Client: The target is an ATP/GTP-binding protein from leotiomyceta: MAAPEQQPSKPVIPDVLVPLLQRTEADPRPIVVMTCGIAGAGKSTLAKAIAASPHNFTRLSIDNILFSRHGLYGTDYPPSLLATYQDEADSIFHSETKSQLLEKINLVLDRAFYAKADRDEYRSLAEQAGARVVLVFLEASRDVLWRRIQQRKAAGRDADSALEIPEELLDSYLAGFERPVGEGEVVLQVA

The starting design is a 63-residue minibinder: SLEELIALLFKAFKKGDQKENNKILKEYVKELEEAKKKGGDKDDIKYYEKKLELFAVMALLFQ

Predicted starting complex, target first:
């Protein structure tokens, strides 16, 4: 038998979320976690951690749909195809969300959810299907986000870290993000 | 200036409407193609290339 592995000292799922991820006899509804945050905030790391936990979550990632079908923007397809491929990924993400909701499984929806309209749409889909929604907002300072973006760039490109973000765009990107307020969000401070 | 271009692009960007943003992206592809056909100078083509590049990054970041 292999020796037990040492556990990391940091929790993978913050303690505040753990009770929210459980279906109980008192509330047996399927659970839909919606991640919300800017690139570099840790959405995919959290979503993967939830999917790996004993709570039986399936992860659906819009970036992974795009990557698995078409690869990396700029390397594997040119700008002229981006709009078509993003429309395709969005359609697949939407139809897969609906399909998974019909199966009454726990689901973590891994996309930016930067616009309130998008959050409202997916909350409505989930609640109409009889699920309860846990909206998790990953909040980070500009400096933390910039550092994490640079670290991901140095680590190489994959489905979750495909882009170089010019620093000049960062402030507009932050300003363009419609952070949740009064939407029942669980706010996680990212360090 | 780069800052002015970024501000313009964020005004054009339709929050929560990926379908409309993808139409805009296709329009910017066509603008670049037309600028190349007209034999525009290097600075005109560079402008349209930067515009497309920045908007494409925005479209990907907000997905």
């Amino acid at each position: 038998m292999a020796a037990p592995e040492q556990q990391p000292s940091k929790p993978v799922i913050p303690d505040v979320l753990v009770p929210l991820l459980q279906r109980t006899e008192a509330d047996p509804r399927p659970i839909v976690v919606m991640t919300c945050g800017i690139a570099g905030a840790g959405k995919s790391t959290l979503a993967k951690a939830i999917a790996a936990s004993p709570h039986n979550f399936t992860r659906l990632s819009i970036d992974n749909i795009l990557f698995s079908r078409h690869g990396l923007y700029g390397t594997d397809y040119p700008p002229s195809l981006l709009a078509t491929y993003q429309d395709e990924a969005d359609s697949i993400f939407h139809s897969e969300t609906k399909s998974q909701l019909l199966e009454k499984i726990n689901l973590v929806l891994d996309r930016a959810f930067y616009a309130k309209a998008d959050r409202d749409e997916y909350r409505s889909l989930a609640e109409q299907a009889g699920a309860r929604v846990v909206l998790v907002f990953l909040e980070a300072s500009r400096d933390v986000l910039w550092r994490r973006i640079q670290q991901r760039k140095a680590a190489g490109r994959d489905a979750d870290s495909a882009l170089e973000i010019p620093e000049e765009l960062l402030d507009s990107y932050l300003a363009g993000f419609e952070r949740p307020v009064g939407e029942g969000e669980v706010v996680l401070q990212v360090a | 200036s780069l800052e002015e271009l970024i501000a313009l692009l964020f005004k054009a960007f339709k929050k929560g409407d990926q379908k409309e943003n993808n139409k805009i992206l296709k329009e910017y592809v066509k603008e670049l193609e037309e600028a190349k056909k007209k034999g525009g100078d290097k600075d005109d083509i560079k402008y349209y290339e930067k515009k497309l590049e920045l908007f494409a990054v925005m479209a990907l970041l907000f997905q």

What does the site look like?

Consultant: The binder's first helix lies against target E168, L169, S172 and Y173, and the following loop meets target Y114. Its second helix runs along target S80 to D90, and its third reaches both sides of the site. All structures and binding effects here are computed predictions, with no experimental measurements behind them.

Client: What does Q63R do at the binder's C-terminus?

Consultant: It is expected to enhance affinity. Like glutamine, arginine touches target I62 and hydrogen-bonds to target Q86. It adds a salt bridge to target D63 and a backbone hydrogen bond to target A112, so a long, positive side chain seems to suit this spot. Q63R is carried forward.

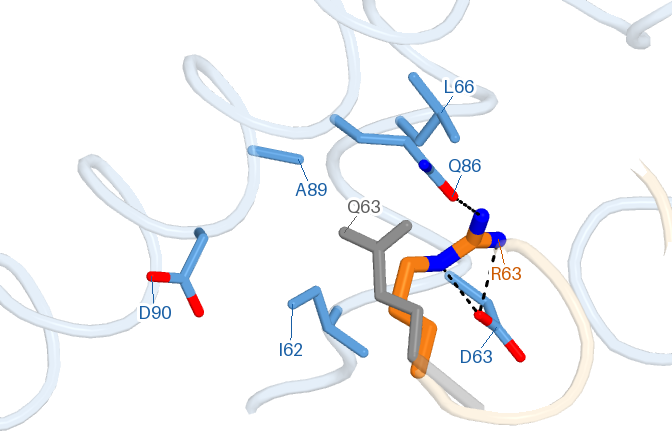
Q63R near target I62, D63 and Q86, with the old side chain gray, the new one orange and target residues blue. Each close-up shows one of several predicted models, with close polar atoms joined by dashes; some don't hold up in repeat predictions, and the text doesn't count them.

Client: And G16I, in the loop after the first helix?

Consultant: This design is expected to have reduced affinity relative to the best design so far. The backbone hydrogen bond to target Y114 survives, but binder D17 now sits near target D118. The branched side chain may reshape the loop and bring these negative charges together. Glycine stays.

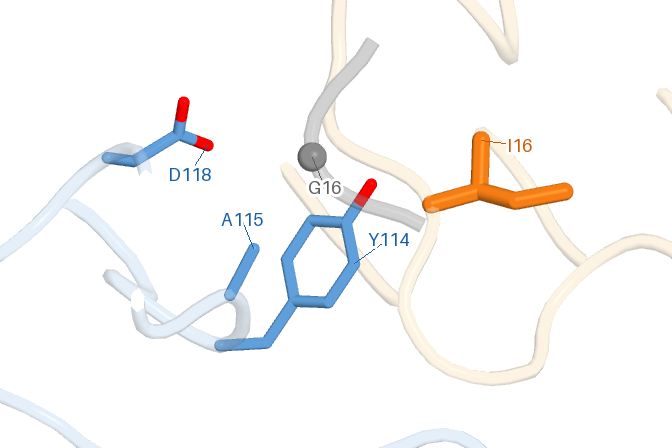
G16I with target Y114, A115 and D118.

Client: What about R63T?

Consultant: A large reduction in affinity is expected. Threonine keeps the contacts with target I62, Q86 and A112 but loses the salt bridge to target D63, which suggests that the charge pair matters. Binder N22 also loses its hydrogen bond to target Q86. Arginine is retained.

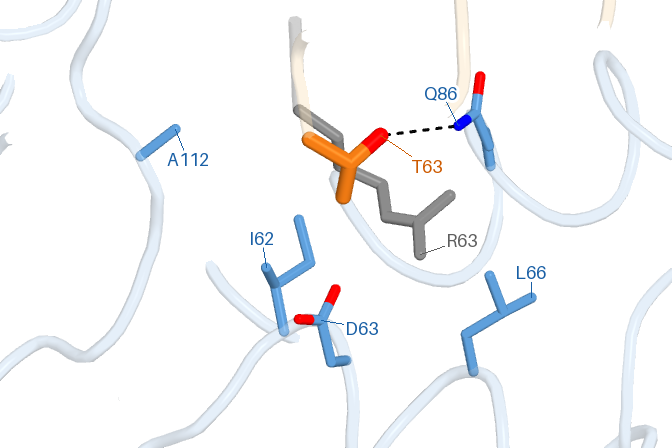
R63T with target I62, D63, Q86 and A112.

Client: How does F62Y fare, in the third helix?

Consultant: Affinity is expected to stay about the same. Either ring rests against target Y114, Y173 and G176. The new hydroxyl hydrogen-bonds to the backbone of target Y173, perhaps only repaying the cost of leaving water. The binder keeps F62.

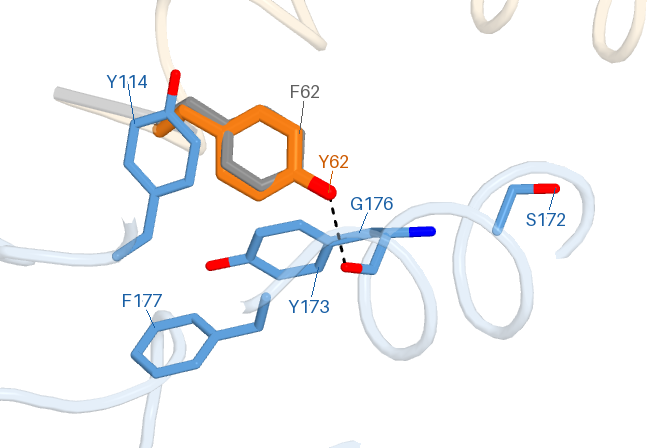
F62Y with target Y114, Y173 and G176.

Client: What happens with K15A, in the loop?

Consultant: It is expected to reduce affinity sharply. Lysine lies along target Y114, G176 and E178 and hydrogen-bonds to the G176 backbone. Alanine reaches only target Y114, so the missing length and polar tip probably explain the loss. K15 remains.

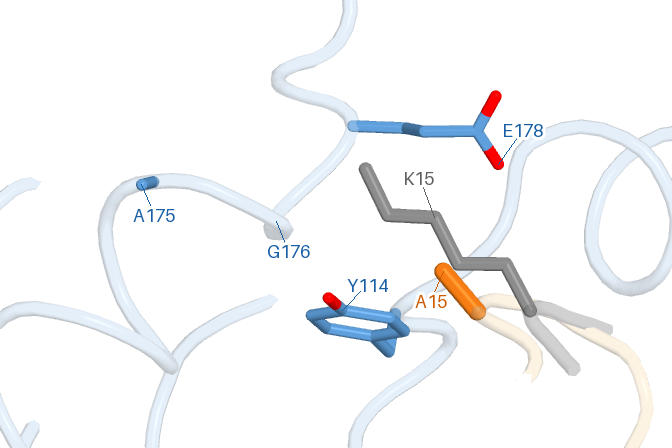
K15A with target Y114, G176 and E178.

Client: And N22I, in the second helix?

Consultant: Expected affinity is greatly reduced. Asparagine hydrogen-bonds to target Q86, D87 and the backbone of A83. Isoleucine still touches target A83 and D87, but its hydrocarbon side chain cannot make those bonds. The substitution is dropped.

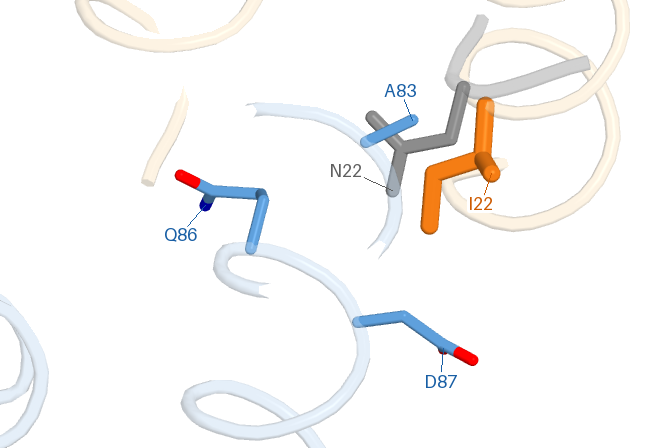
N22I with target A83, Q86 and D87.

Client: What does G16W do?

Consultant: This substitution is expected to reduce affinity substantially. Tryptophan reaches target A115 and E178, but the backbone hydrogen bond to target Y114 disappears. Making room for the ring probably displaces the loop, and G16 is kept.

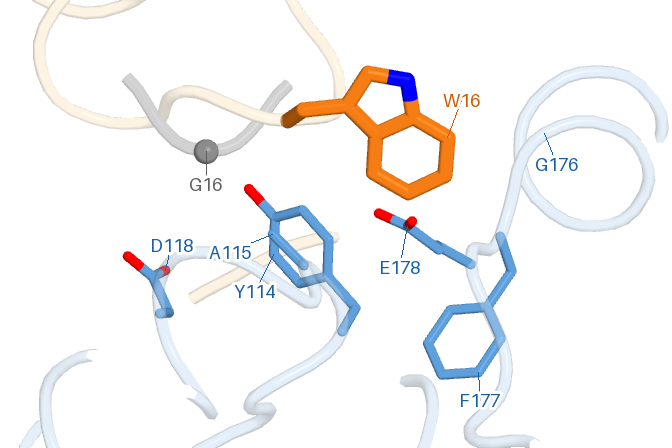
G16W with target Y114, A115 and E178.

Client: How about N22W?

Consultant: The design is expected to have much lower affinity. The ring covers target A83, Q86 and D87 without asparagine's hydrogen bonds, and binder G16 loses its bond to target Y114. A new salt bridge from binder K19 to target D87 apparently cannot compensate. Asparagine stays.

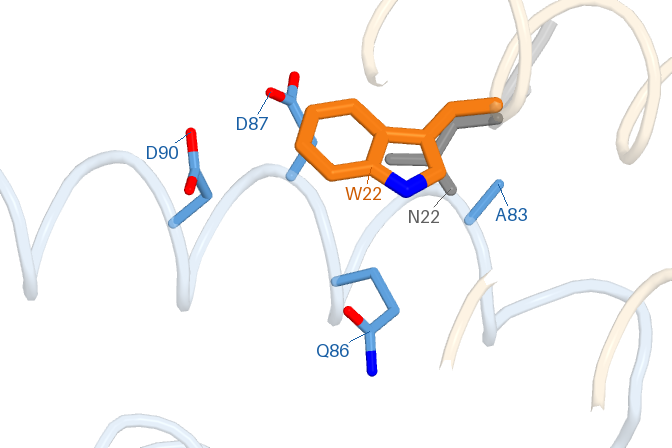
N22W with target A83, Q86, D87 and D90.

Client: And F62W?

Consultant: It is expected to reduce affinity strongly. Tryptophan still meets target Y114 and Y173 but loses G176, while binder F10 comes away from target Y173. The space seems to fit a single ring better than a fused pair. Phenylalanine is retained.

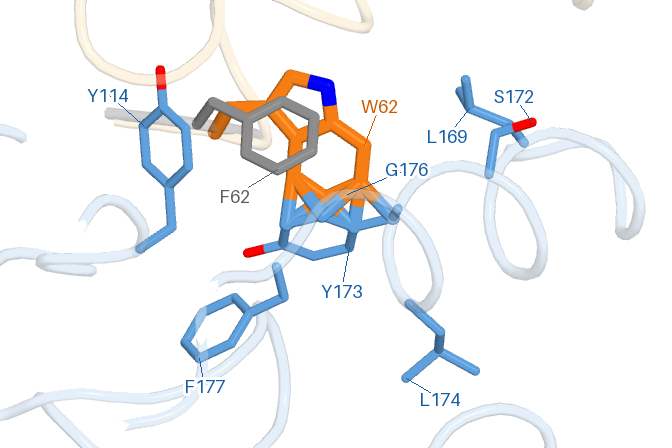
F62W with target Y114, Y173 and G176.

Client: What about I6H, in the first helix?

Consultant: Reduced affinity is expected. Isoleucine sits against target E168 and L169, whereas histidine finds no stable partner, and binder K15 slips off target G176 and E178. A polar ring is probably a poor match for the target's leucine. I6 remains.

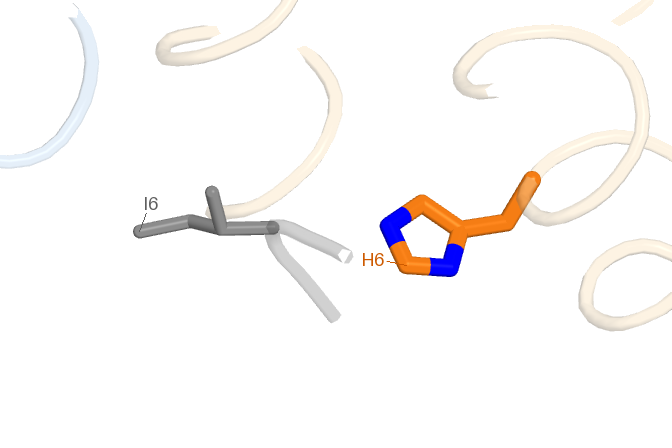
I6H, with the old binder overlaid on the new pose and no target residue near enough to draw.

Client: How does F10L fare, one turn along?

Consultant: That is expected to reduce affinity greatly. Phenylalanine spans target L169, S172 and Y173, while leucine touches only S172. Although still hydrophobic, it seems too small for this surface, so F10 stays.

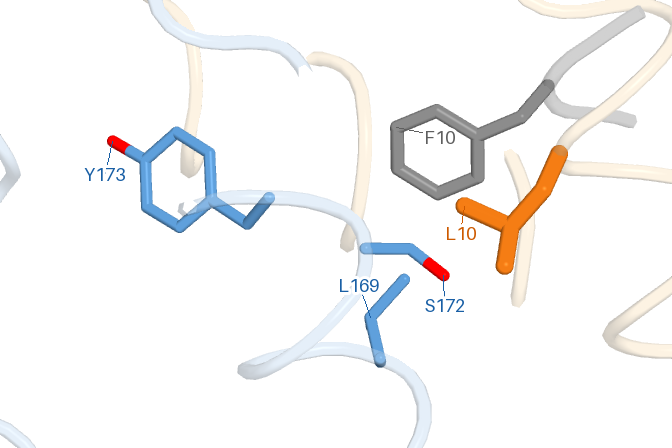
F10L with target L169, S172 and Y173.

Client: What does K26R do, in the second helix?

Consultant: An enhancement in affinity is expected. Lysine only leans on target A83. Arginine keeps that contact, hydrogen-bonds to target T84 and forms a salt bridge with target D87. The charge is unchanged, so the gain likely comes from its reach and broader hydrogen-bonding tip. K26R joins Q63R in the best design so far.

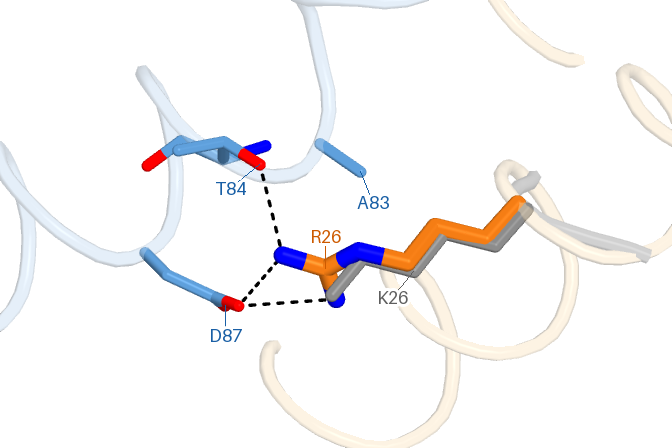
K26R with target A83, T84 and D87.

Client: And G16R?

Consultant: It is expected to reduce affinity. The backbone bond to target Y114 holds, but binder K15 loses target Y114 and G176, and binder D17 again approaches the like-charged target D118. Glycine stays; the loop may depend on its small size or backbone freedom.

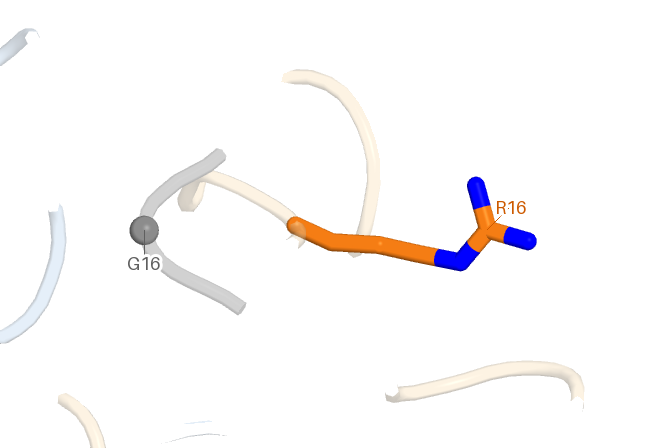
G16R, with the old binder overlaid on the new pose and no target residue near enough to draw.

Client: What happens with Q18M, early in the second helix?

Consultant: This substitution is expected to enhance affinity. In the best design so far, glutamine merely grazes target Q86 and D87. Methionine settles against target Q86 and D90, and binder N22 regains a hydrogen bond to the backbone of target A83. A flexible nonpolar chain may fit well against the carbon portions of these polar residues. Q18M is carried forward.

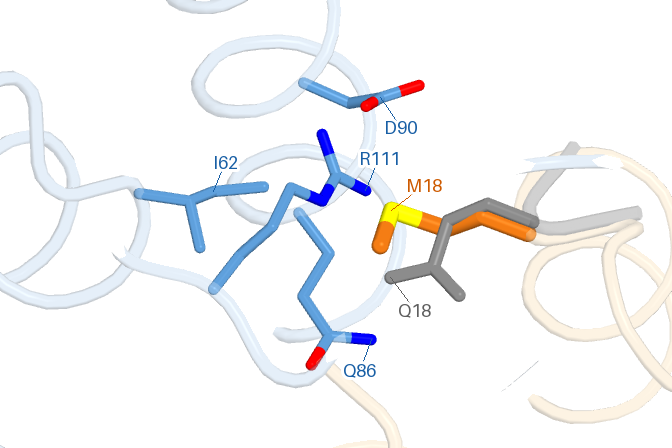
Q18M with target I62, Q86, D90 and R111.

Client: How about M58A, in the third helix?

Consultant: A steep reduction in affinity is expected. Methionine rests on target L169, which alanine hardly reaches. Binder F13 and G16 also lose target Y114, and binder F62 loses target G176, suggesting that methionine supports the surrounding interface. M58 is kept.

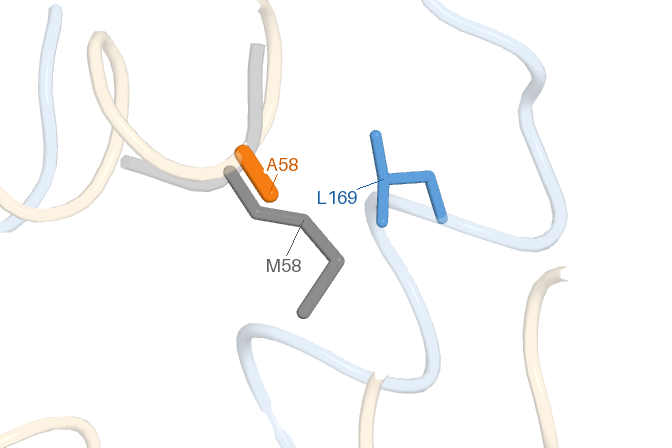
M58A with target L169.

Client: Which design is best overall?

Consultant: The one combining Q18M, K26R and Q63R. Its interface is confidently predicted, and its affinity is expected to be greatly enhanced over the start. Its sequence is: SLEELIALLFKAFKKGDMKENNKILREYVKELEEAKKKGGDKDDIKYYEKKLELFAVMALLFR

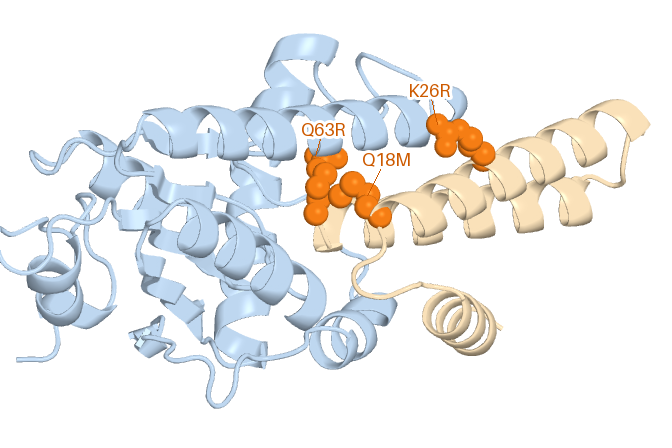
The final complex, with the target pale blue, the binder pale orange and the substituted side chains as orange spheres.

Client: So what does this target want from a binder?

Consultant: The predictions favor arginines at binder positions 26 and 63, paired with target D87 and D63, alongside a hydrogen-bonding asparagine at 22 and methionine at 18. Around target L169 and Y173, they favor substantial hydrophobic side chains: binder I6, F10, M58 and either phenylalanine or tyrosine at 62. Beside target Y114, they prefer a long lysine at binder 15 and glycine at 16.

On the binder, they argue against adding bulk at 16, shrinking 10, 15 or 58, or placing histidine at 6 or tryptophan at 62. They also disfavor giving up the charge at 63 or trading the hydrogen bonds at 22 for hydrophobic contact.